Designing a minibinder for bacterial ADP-ribose pyrophosphatase

An isoleucine on a helix of bacterial ADP-ribose pyrophosphatase offers a binder a nonpolar foothold, in a site otherwise rich in acidic residues and glycine-bearing loops. The starting design, a 68-residue minibinder, lays two helices across this site. All structures and binding effects described here are computed, not measured.

Target sequence: MRAGAAPGRGLRAGSGEVEQGPVAPSHAGFFALDLWHLRHRRFDGEMSPRLTREVFVAGDAVTVLPYDPVRDRVLLVEQLRMGPLGRGDPLPWQLEAIAGRIDPGETPEDAARREAIEEAGLVLGCLKKVAEYYPTPGAVTEYLYSYVALCDLPDGVAGVFGAAEEAEDIKGHLLAFDRLVEVMAAGEIGNAPLLLTVLWLQRERDRLRG

Starting design: MSEEEKEKKLKKVIKDVRGMIKIIAELMEYFKKEYGKSKDKKKKERMKRIIEKKIKQFIEFIEEEANS

Co-folded model of the target and the binder:
């Protein structure tokens, strides 16, 4: 895993000193919920008392938004998501970039290319890194790598995707860039990775189109 | 529709069909490269289904365009 920001650019004041105590699983399934005990060096220089924290353990993942700079369009995917459903969202389907977990031994870029094939039947062109980050740093271990991928996206490339043997039901949406901006402004994008990526693309689009 | 508009529409269709063929060819090349000699039958069958599904998707699009 990547260690963090480059040396010599430290706005962060944290000391880096953490004393890890026991870690006890509260649940272990597809995800894990771990109970951590720890102490850390406080900003005032003193060690914290012993703390107890719940940590949601999730695998690292990628997102990739295919973008056709000639046709000026993207391919989004839509699928039912347990986060919105569990929150009681009346429409828990999400519009997203292509997404998936990084397999053991796989680079983030390799995972992005594999997921595009598996989810949308696309062989990606050049990958442009948008960011890497914690979507939910307060209690969730997931680290996420987001990309835009330059691709040809002809009419007819969208459809219903996903592997039935893995219980996947994914709908593709082929959108002009201007329509994507309208979709975002209407509040139809409910997830940070796609929002971040669309904002990045708005900034970079002219350069990518030449 | 003017003849100029008909010609522009035909050029667009030709470009899109070429893009579809390229996508299928890229998937087939990926399959050969990554799974051509693989003994993992499940992964090979999954990849074949991905290619088949993409082909079917393009055929359905073409049929819809022909009927519109």
């Amino acid at each position: 895993m990547r260690a963090g920001a480059a040396p010599g650019r430290g706005l962060r004041a944290g000391s880096g000193e953490v004393e890890q105590g026991p870690v006890a699983p509260s649940h272990a399934g597809f995800f894990a919920l771990d109970l951590w005990h720890l102490r850390h060096r406080r900003f005032d220089g003193e060690m914290s008392p012993r703390l107890t924290r719940e940590v949601f353990v999730a695998g690292d993942a990628v997102t990739v938004l295919p973008y056709d700079p000639v046709r000026d369009r993207v391919l989004l995917v839509e699928q039912l998501r347990m986060g919105p459903l569990g929150r009681g969202d009346p429409l828990p389907w999400q519009l997203e970039a292509i997404a998936g977990r990084i397999d053991p031994g796989e680079t983030p870029e390799d995972a992005a290319r594999r997921e595009a094939i598996e989810e949308a039947g696309l062989v990606l062109g050049c990958l442009k890194k948008v960011a890497e980050y914690y979507p939910t740093p307060g209690a969730v271990t997931e680290y996420l790598y987001s990309y835009v991928a330059l691709c040809d996206l002809p009419d007819g490339v969208a459809g219903v995707f996903g592997a039935a043997e893995e219980a996947e039901d994914i709908k593709g949406h082929l959108l002009a860039f201007d329509r994507l901006v309208e979709v975002m402004a209407a509040g139809e994008i409910g997830n940070a990775p796609l929002l971040l990526t669309v904002l990045w693309l708005q900034r970079e689009r002219d350069r990518l189109r030449g | 529709m003017s003849e100029e508009e008909k010609e522009k529409k035909l050029k667009k269709v030709i470009k899109d069909v070429r893009g579809m063929i390229k996508i299928i060819a890229e998937l087939m090349e990926y399959f050969k490269k990554e799974y051509g000699k693989s003994k993992d039958k499940k992964k090979k069958e999954r990849m074949k289904r991905i290619i088949e599904k993409k082909i079917k998707q393009f055929i359905e699009f073409i049929e819809e365009e022909a009927n519109s």

Each variant is made from the incumbent, the best design so far, and compared with it. Edits are always in the binder, and every residue numbered 70 or higher belongs to the target.

Variant 1. On binder helix 2, Met47 rests against the target's Ile117, and Phe61 against Asp155 and Gly156. Is Met47→Trp/Phe61→Tyr a gain, a loss or neutral for binding? Result: A large predicted loss. No reliable bound arrangement emerges. The added bulk may not fit, but neither edit can be blamed separately.

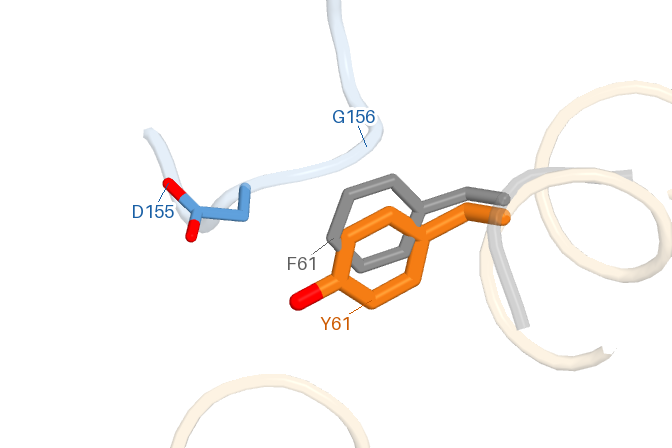
Phe61→Tyr beside Asp155 and Gly156, with the old side chain gray, the new one orange and target residues blue. The close-ups each come from a single predicted structure, whose polar contacts are dashed; the text counts only contacts that most of the models share.

Variant 2. Lys22, on helix 1, forms a salt bridge with the target's Asp152, while Arg46, on helix 2, pairs with Glu118 and Glu166. What is the likely effect of Lys22→Thr/Arg46→Lys? Result: A predicted gain in binding, and this variant becomes the incumbent. Thr22 makes no lasting contact, and Lys46 keeps the packing and salt bridge with Glu118 alone. The contacts do not explain the gain.

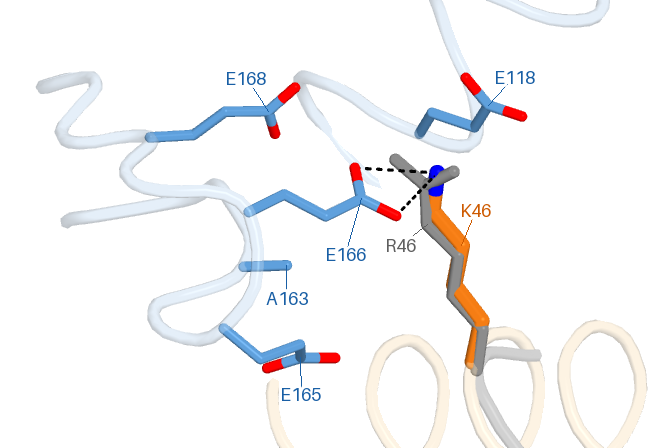
Arg46→Lys among target residues Glu118, Glu165, Glu166 and Glu168.

Variant 3. On helix 2, Arg49 grazes the target's Glu165, and Ile50 lies against Ile117 and Glu118. Is Arg49→Asn/Ile50→Thr a stronger binder than the incumbent, or a weaker one? Result: A weaker one, by prediction. Asn49 has no stable partner, Thr50 reaches only Ile117, and binder Met47 loses its contact with Ile117. Thinner nonpolar packing is a plausible cause, though the edits are not tested separately.

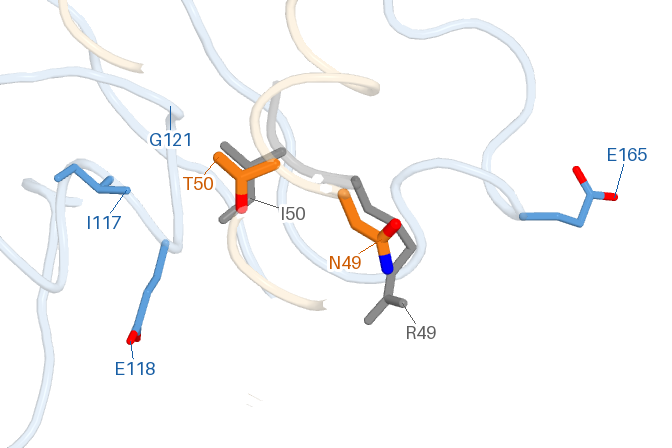
Arg49→Asn/Ile50→Thr with target residues Ile117, Glu118, Gly121 and Glu165.

Variant 4. Lys54, on helix 2, hydrogen-bonds to the target backbone at Ala120 and Val157 and lies against Gly121. Would Lys54→Arg hurt the binder's grip? Result: Yes, it is expected to weaken binding. Arg54 keeps those bonds, bonds to Gly121 too, and leans on Val157 and Phe161. Binder Lys53 gains a bond to Val160, while Met20 loses contact with Val157. Since the charge is unchanged, the broader guanidinium group may fit less well.

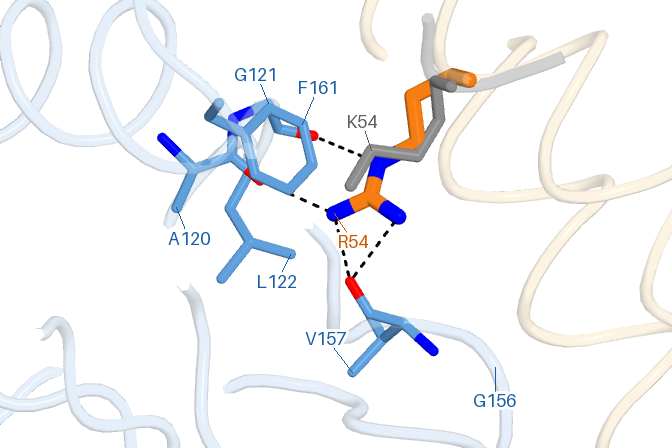
Lys54→Arg amid target residues Ala120, Gly121, Val157 and Phe161.

Variant 5. Lys53 brushes the target's Phe161 and Ala163, while its neighbor Lys54 links Ala120 to Val157. Does Lys53→Asn/Lys54→Gln count as a gain, a loss or neutral? Result: A computed loss in binding. Asn53 skims Val160, and Gln54 bonds to the backbone of Ala120 and Gly121 but misses Val157. The broken link may be responsible, as may the removal of positive charge near an acidic surface.

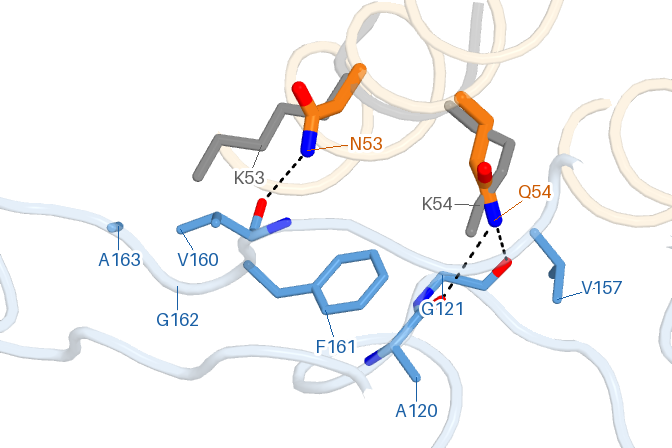
Lys53→Asn/Lys54→Gln near target residues Ala120, Gly121, Val157, Val160 and Phe161.

Variant 6. Lys15, on helix 1, sits near the target's similarly charged Arg71, and Lys53 only just reaches Phe161 and Ala163. What is Lys15→Gln/Lys53→Leu likely to do? Result: No real change in binding is predicted, so the incumbent stays. Gln15 grazes Arg71, and Leu53 finds no consistent partner. Both lysines probably contribute little, unless their effects cancel.

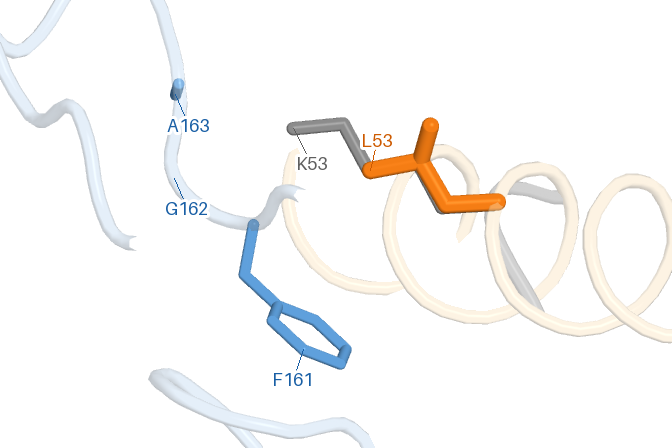
Lys53→Leu beside target residues Phe161, Gly162 and Ala163.

Variant 7. Glu26, on helix 1, rests on the target's Val123. Which better describes Glu26→Gln, stronger than the incumbent or weaker? Result: Neither; it is predicted to bind equivalently and is not adopted. Gln26 still meets Val123, and binder Lys15 no longer sits close to Arg71. The Val123 contact apparently needs no negative charge.

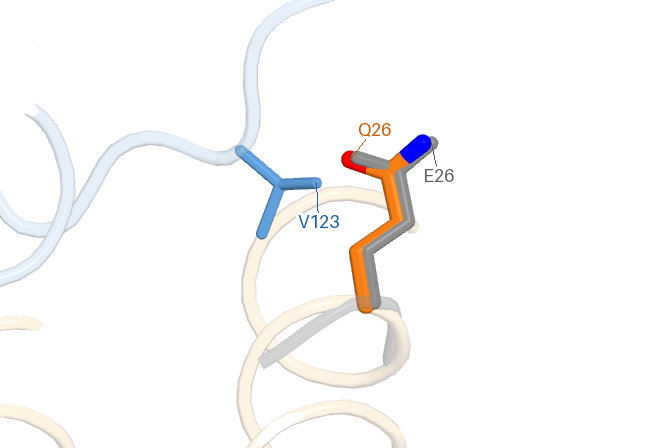
Glu26→Gln next to target residue Val123.

Variant 8. Arg49 lightly touches the target's Glu165, and Lys54 bonds to Ala120 and Val157. Would Arg49→Asn/Lys54→His loosen the binder's hold? Result: Yes, predicted binding falls sharply. The binder cannot be placed with confidence. Histidine, shorter and mostly uncharged, may fail to span lysine's backbone partners, though losing Arg49 could contribute.

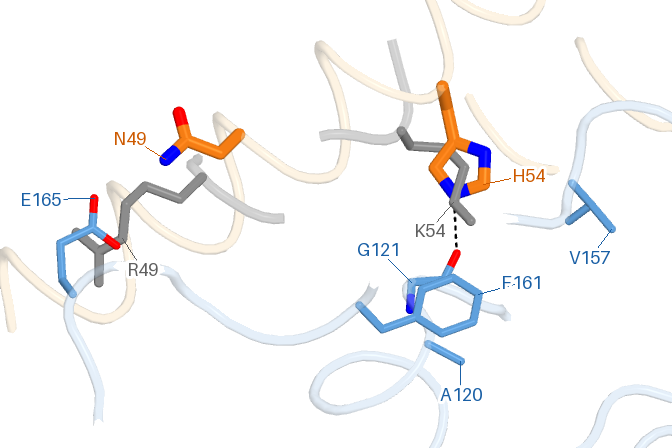
Arg49→Asn/Lys54→His with target residues Ala120, Gly121, Val157, Phe161 and Glu165.

Variant 9. Leu27, on helix 1, nestles among the target's Ile117, Gly121 and Val123, while Phe61 covers Asp155 and Gly156. Is Leu27→Trp/Phe61→Gln a gain, a loss or neutral? Result: A large loss in modelled binding. No dependable complex is found. Tryptophan may overfill leucine's space, and glutamine gives up an aromatic surface; either could matter.

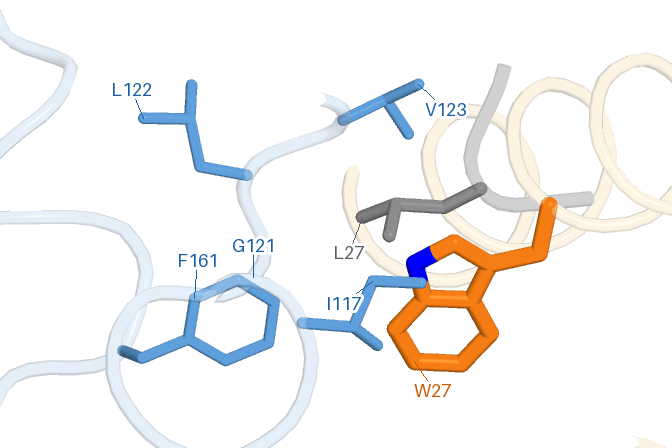
Leu27→Trp among target residues Ile117, Gly121, Leu122 and Val123.

Variant 10. Met20, on helix 1, lies along the target loop at Pro154, Gly156 and Val157. What is the likely effect of Met20→His? Result: A predicted gain in binding, giving a new incumbent. His20 keeps that packing and hydrogen-bonds to the Asp155 backbone. Elsewhere in the binder, Lys15 engages Arg71, Gln57 bonds to Val157, and Phe61 leaves Gly156. A ring that both packs and hydrogen-bonds probably suits this loop's exposed backbone.

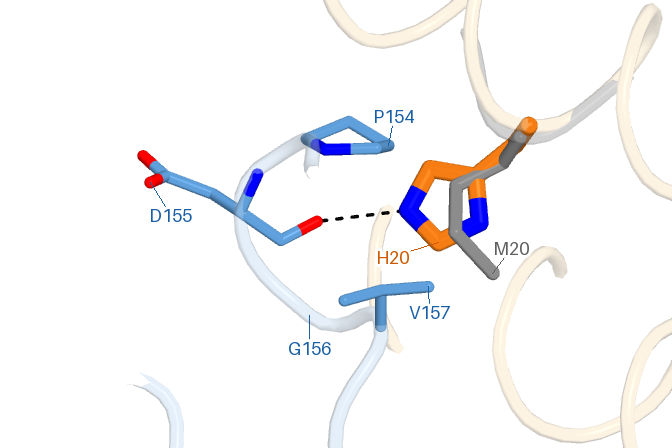
Met20→His along target residues Pro154, Asp155, Gly156 and Val157.

Variant 11. On helix 1, Ile23 meets the target's Pro154, and Glu26 meets Val123. Does Ile23→Lys/Glu26→His make a stronger binder or a weaker one? Result: A much weaker one, as computed. Its position on the target is uncertain. Placing a charge against nonpolar proline is a plausible cost, but histidine's share is unknown.

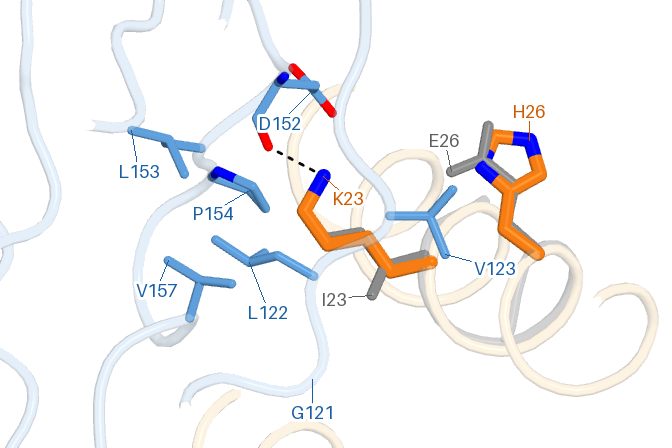
Ile23→Lys/Glu26→His near target residues Val123, Asp152, Pro154 and Val157.

Variant 12. Ile50 sits on the target's Ile117, and Lys54 bridges Ala120 and Val157. Would Ile50→Leu/Lys54→Met hurt the grip? Result: Yes, it is predicted to weaken binding greatly. Leu50 contacts Ile117 and Gly121, but Met54 merely brushes lysine's former partners, and binder Leu27 loses Val123. Methionine resembles lysine in shape yet cannot donate its hydrogen bonds, a likely cost, although Leu50 may also disturb the packing.

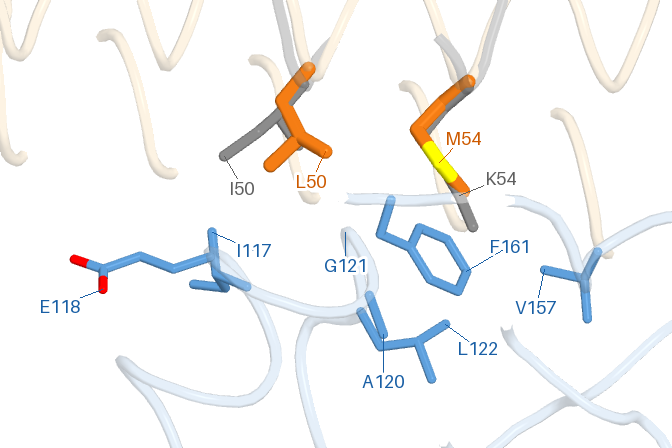
Ile50→Leu/Lys54→Met with target residues Ile117, Ala120, Gly121 and Val157.

Variant 13. On helix 1, Asp16 forms a salt bridge with the target's Arg71 and lies against Pro154 and the like-charged Asp155, while Tyr30 rests on Ile117. Is Asp16→Ile/Tyr30→Trp a gain, a loss or neutral? Result: A large predicted loss in binding. Trp30 reaches Ile117 and Val123, but Ile16 only skims Asp155 and Gly156. Binder Lys15 leaves Arg71, His20 leaves Pro154, and Glu26 approaches the negative Asp152. Losing the salt bridge, adding the larger ring, or both may shift the helix.

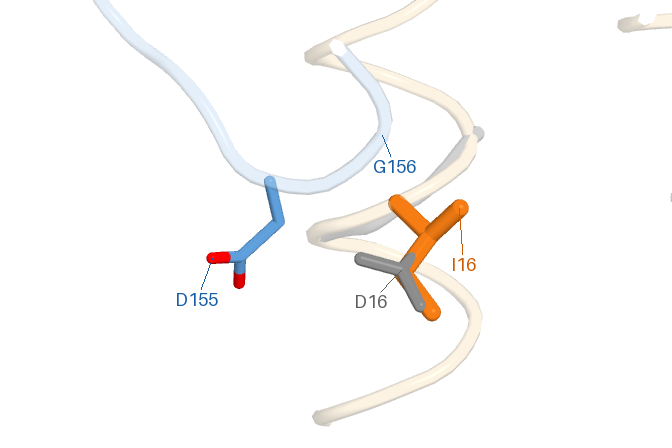
Asp16→Ile beside target residues Asp155 and Gly156, with the old binder laid onto the new pose.

Variant 14. Ile23 touches the target's Pro154, and Leu27 touches Ile117, Gly121 and Val123. What is Ile23→Val/Leu27→His likely to do? Result: A steep loss in binding is expected. No convincing placement emerges. Valine may leave a gap, and polar histidine may suit the nonpolar patch poorly.

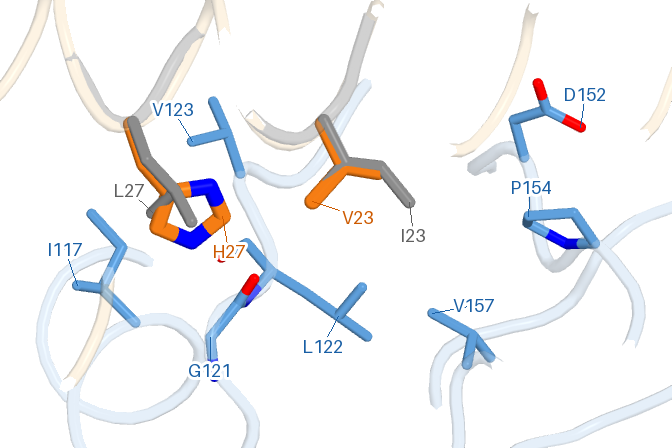
Ile23→Val/Leu27→His laid onto the earlier design's pose, with target residues Ile117, Gly121, Val123 and Pro154.

Variant 15. Glu26 contacts the target's Val123, while Lys42, on helix 2, has no regular target partner. Is Glu26→Trp/Lys42→Arg stronger than the incumbent, or weaker? Result: Weaker in predicted binding. Trp26 still contacts only Val123, and Arg42 remains unengaged. The contacts leave this loss unexplained.

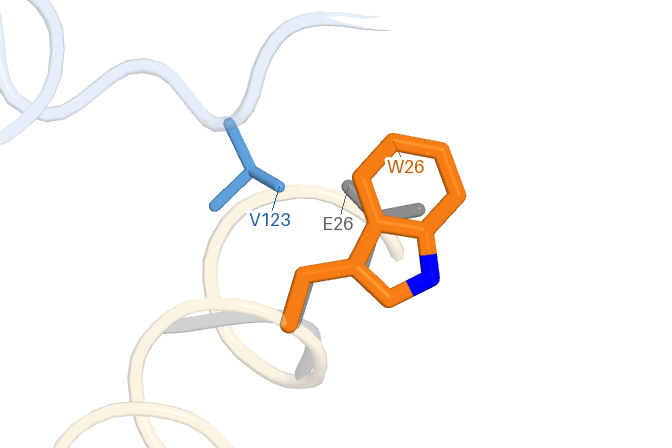
Glu26→Trp next to target residue Val123.

Variant 16. Gln57, on helix 2, lies against the target's Val157 and bonds to its backbone, while Glu26 rests on Val123. Would Glu26→Gln/Gln57→Leu hurt the binder's grip? Result: No, it is predicted to improve it, and both edits enter the incumbent. Gln26 keeps Val123, Leu57 trades the hydrogen bond for packing against Ala158 and Gly159, and binder Lys15 eases off Arg71. Glu26→Gln alone is neutral in variant 7, so leucine's fit against these small loop residues is the likelier cause.

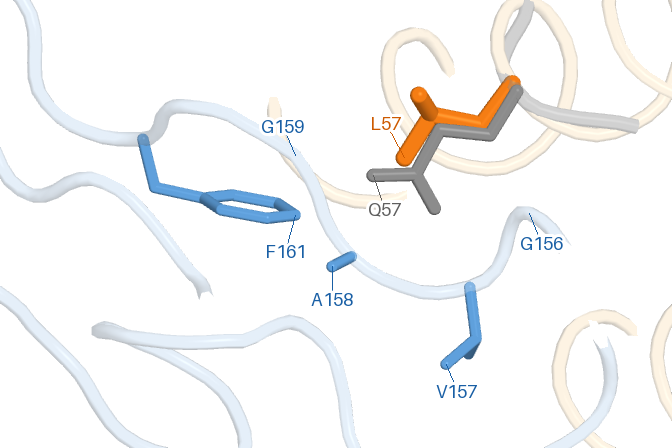
Gln57→Leu along target residues Val157, Ala158, Gly159 and Phe161.

Variant 17. Lys15 grazes the target's Arg71, while Lys46 now lies against Glu118 and forms salt bridges with Glu166 and Glu168. Is Lys15→Tyr/Lys46→His a gain, a loss or neutral? Result: Neutral for predicted binding, so the incumbent stays. Tyr15 settles against Val70 and Arg71, with a backbone hydrogen bond to Arg71. His46 touches only Ala163, and binder Arg49 loses its bridge to Glu166. New packing may offset the lost charge pairs.

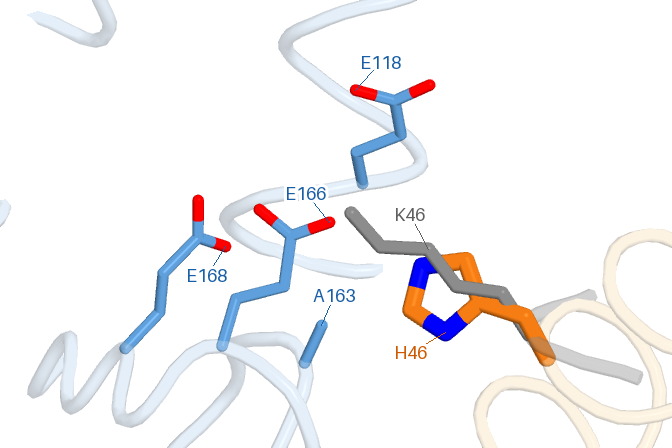
Lys46→His among target residues Glu118, Ala163, Glu166 and Glu168.

Variant 18. Lys54 bonds to the target's Ala120 and Val157 and lies against Gly121 and Phe161. What is the likely effect of Lys54→Tyr? Result: A large loss in computed binding. Tyr54 rests on Val157 without the backbone bonds. Binder Arg49 loses its bridge to Glu166, although Lys53 gains a bond to Gly162. A rigid, neutral ring apparently cannot replace lysine's flexible, charged tip.

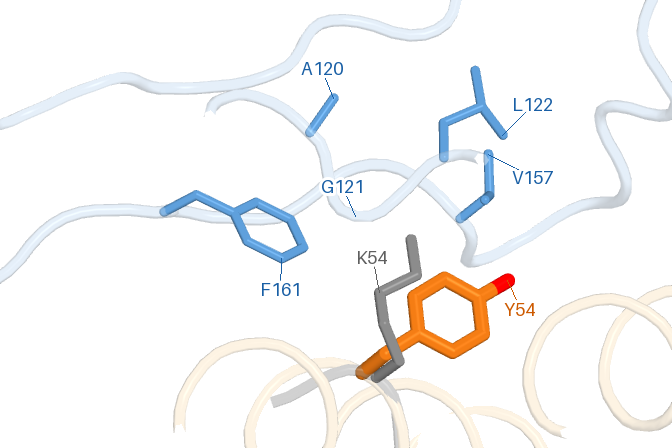
Lys54→Tyr amid target residues Ala120, Gly121, Val157 and Phe161.

The best design overall is variant 16, which carries Met20→His/Lys22→Thr/Glu26→Gln/Arg46→Lys/Gln57→Leu. It is predicted to bind far better than the starting design, with a confidently modelled interface.

Final design: MSEEEKEKKLKKVIKDVRGHITIIAQLMEYFKKEYGKSKDKKKKEKMKRIIEKKIKLFIEFIEEEANS

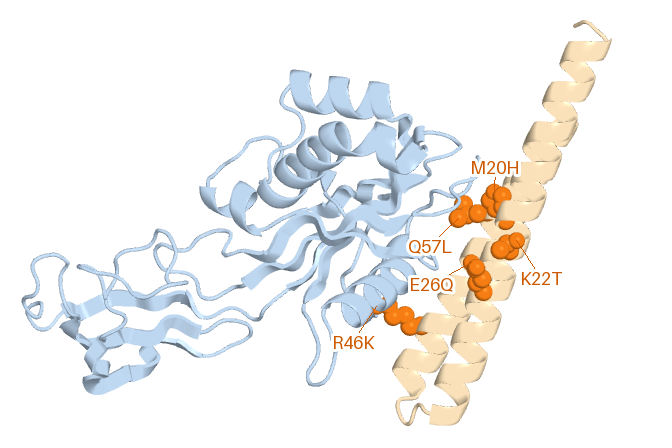
The whole final complex, with the target pale blue, the binder pale orange and side chains that differ from the start as orange spheres.

Against this target, the predictions favor side chains that hydrogen-bond to exposed backbone. The clearest evidence is for lysine at binder position 54, linking the target's Ala120 and Val157, and histidine at 20, bonding to Asp155. Every variant that replaces Lys54 fares worse, even with arginine.

They also favor nonpolar packing, probably including leucine at 57 against Ala158 and Gly159. Binder Leu27, Tyr30, Met47 and Ile50 surround the target's Ile117, while Ile23 covers Pro154 and Phe61 meets Asp155. Among the charged residues, binder Asp16 pairs with Arg71, and Lys46 and Arg49 with the acidic stretch around Glu166. Support for these positions comes from paired edits, so their individual importance is less certain.

Position 26 accepts glutamate or glutamine, and 15 and 53 appear to tolerate some change. The predictions argue against crowding the Ile117 patch with tryptophan, putting polar or charged side chains at 23, 27 or 50, and giving up the acid at 16.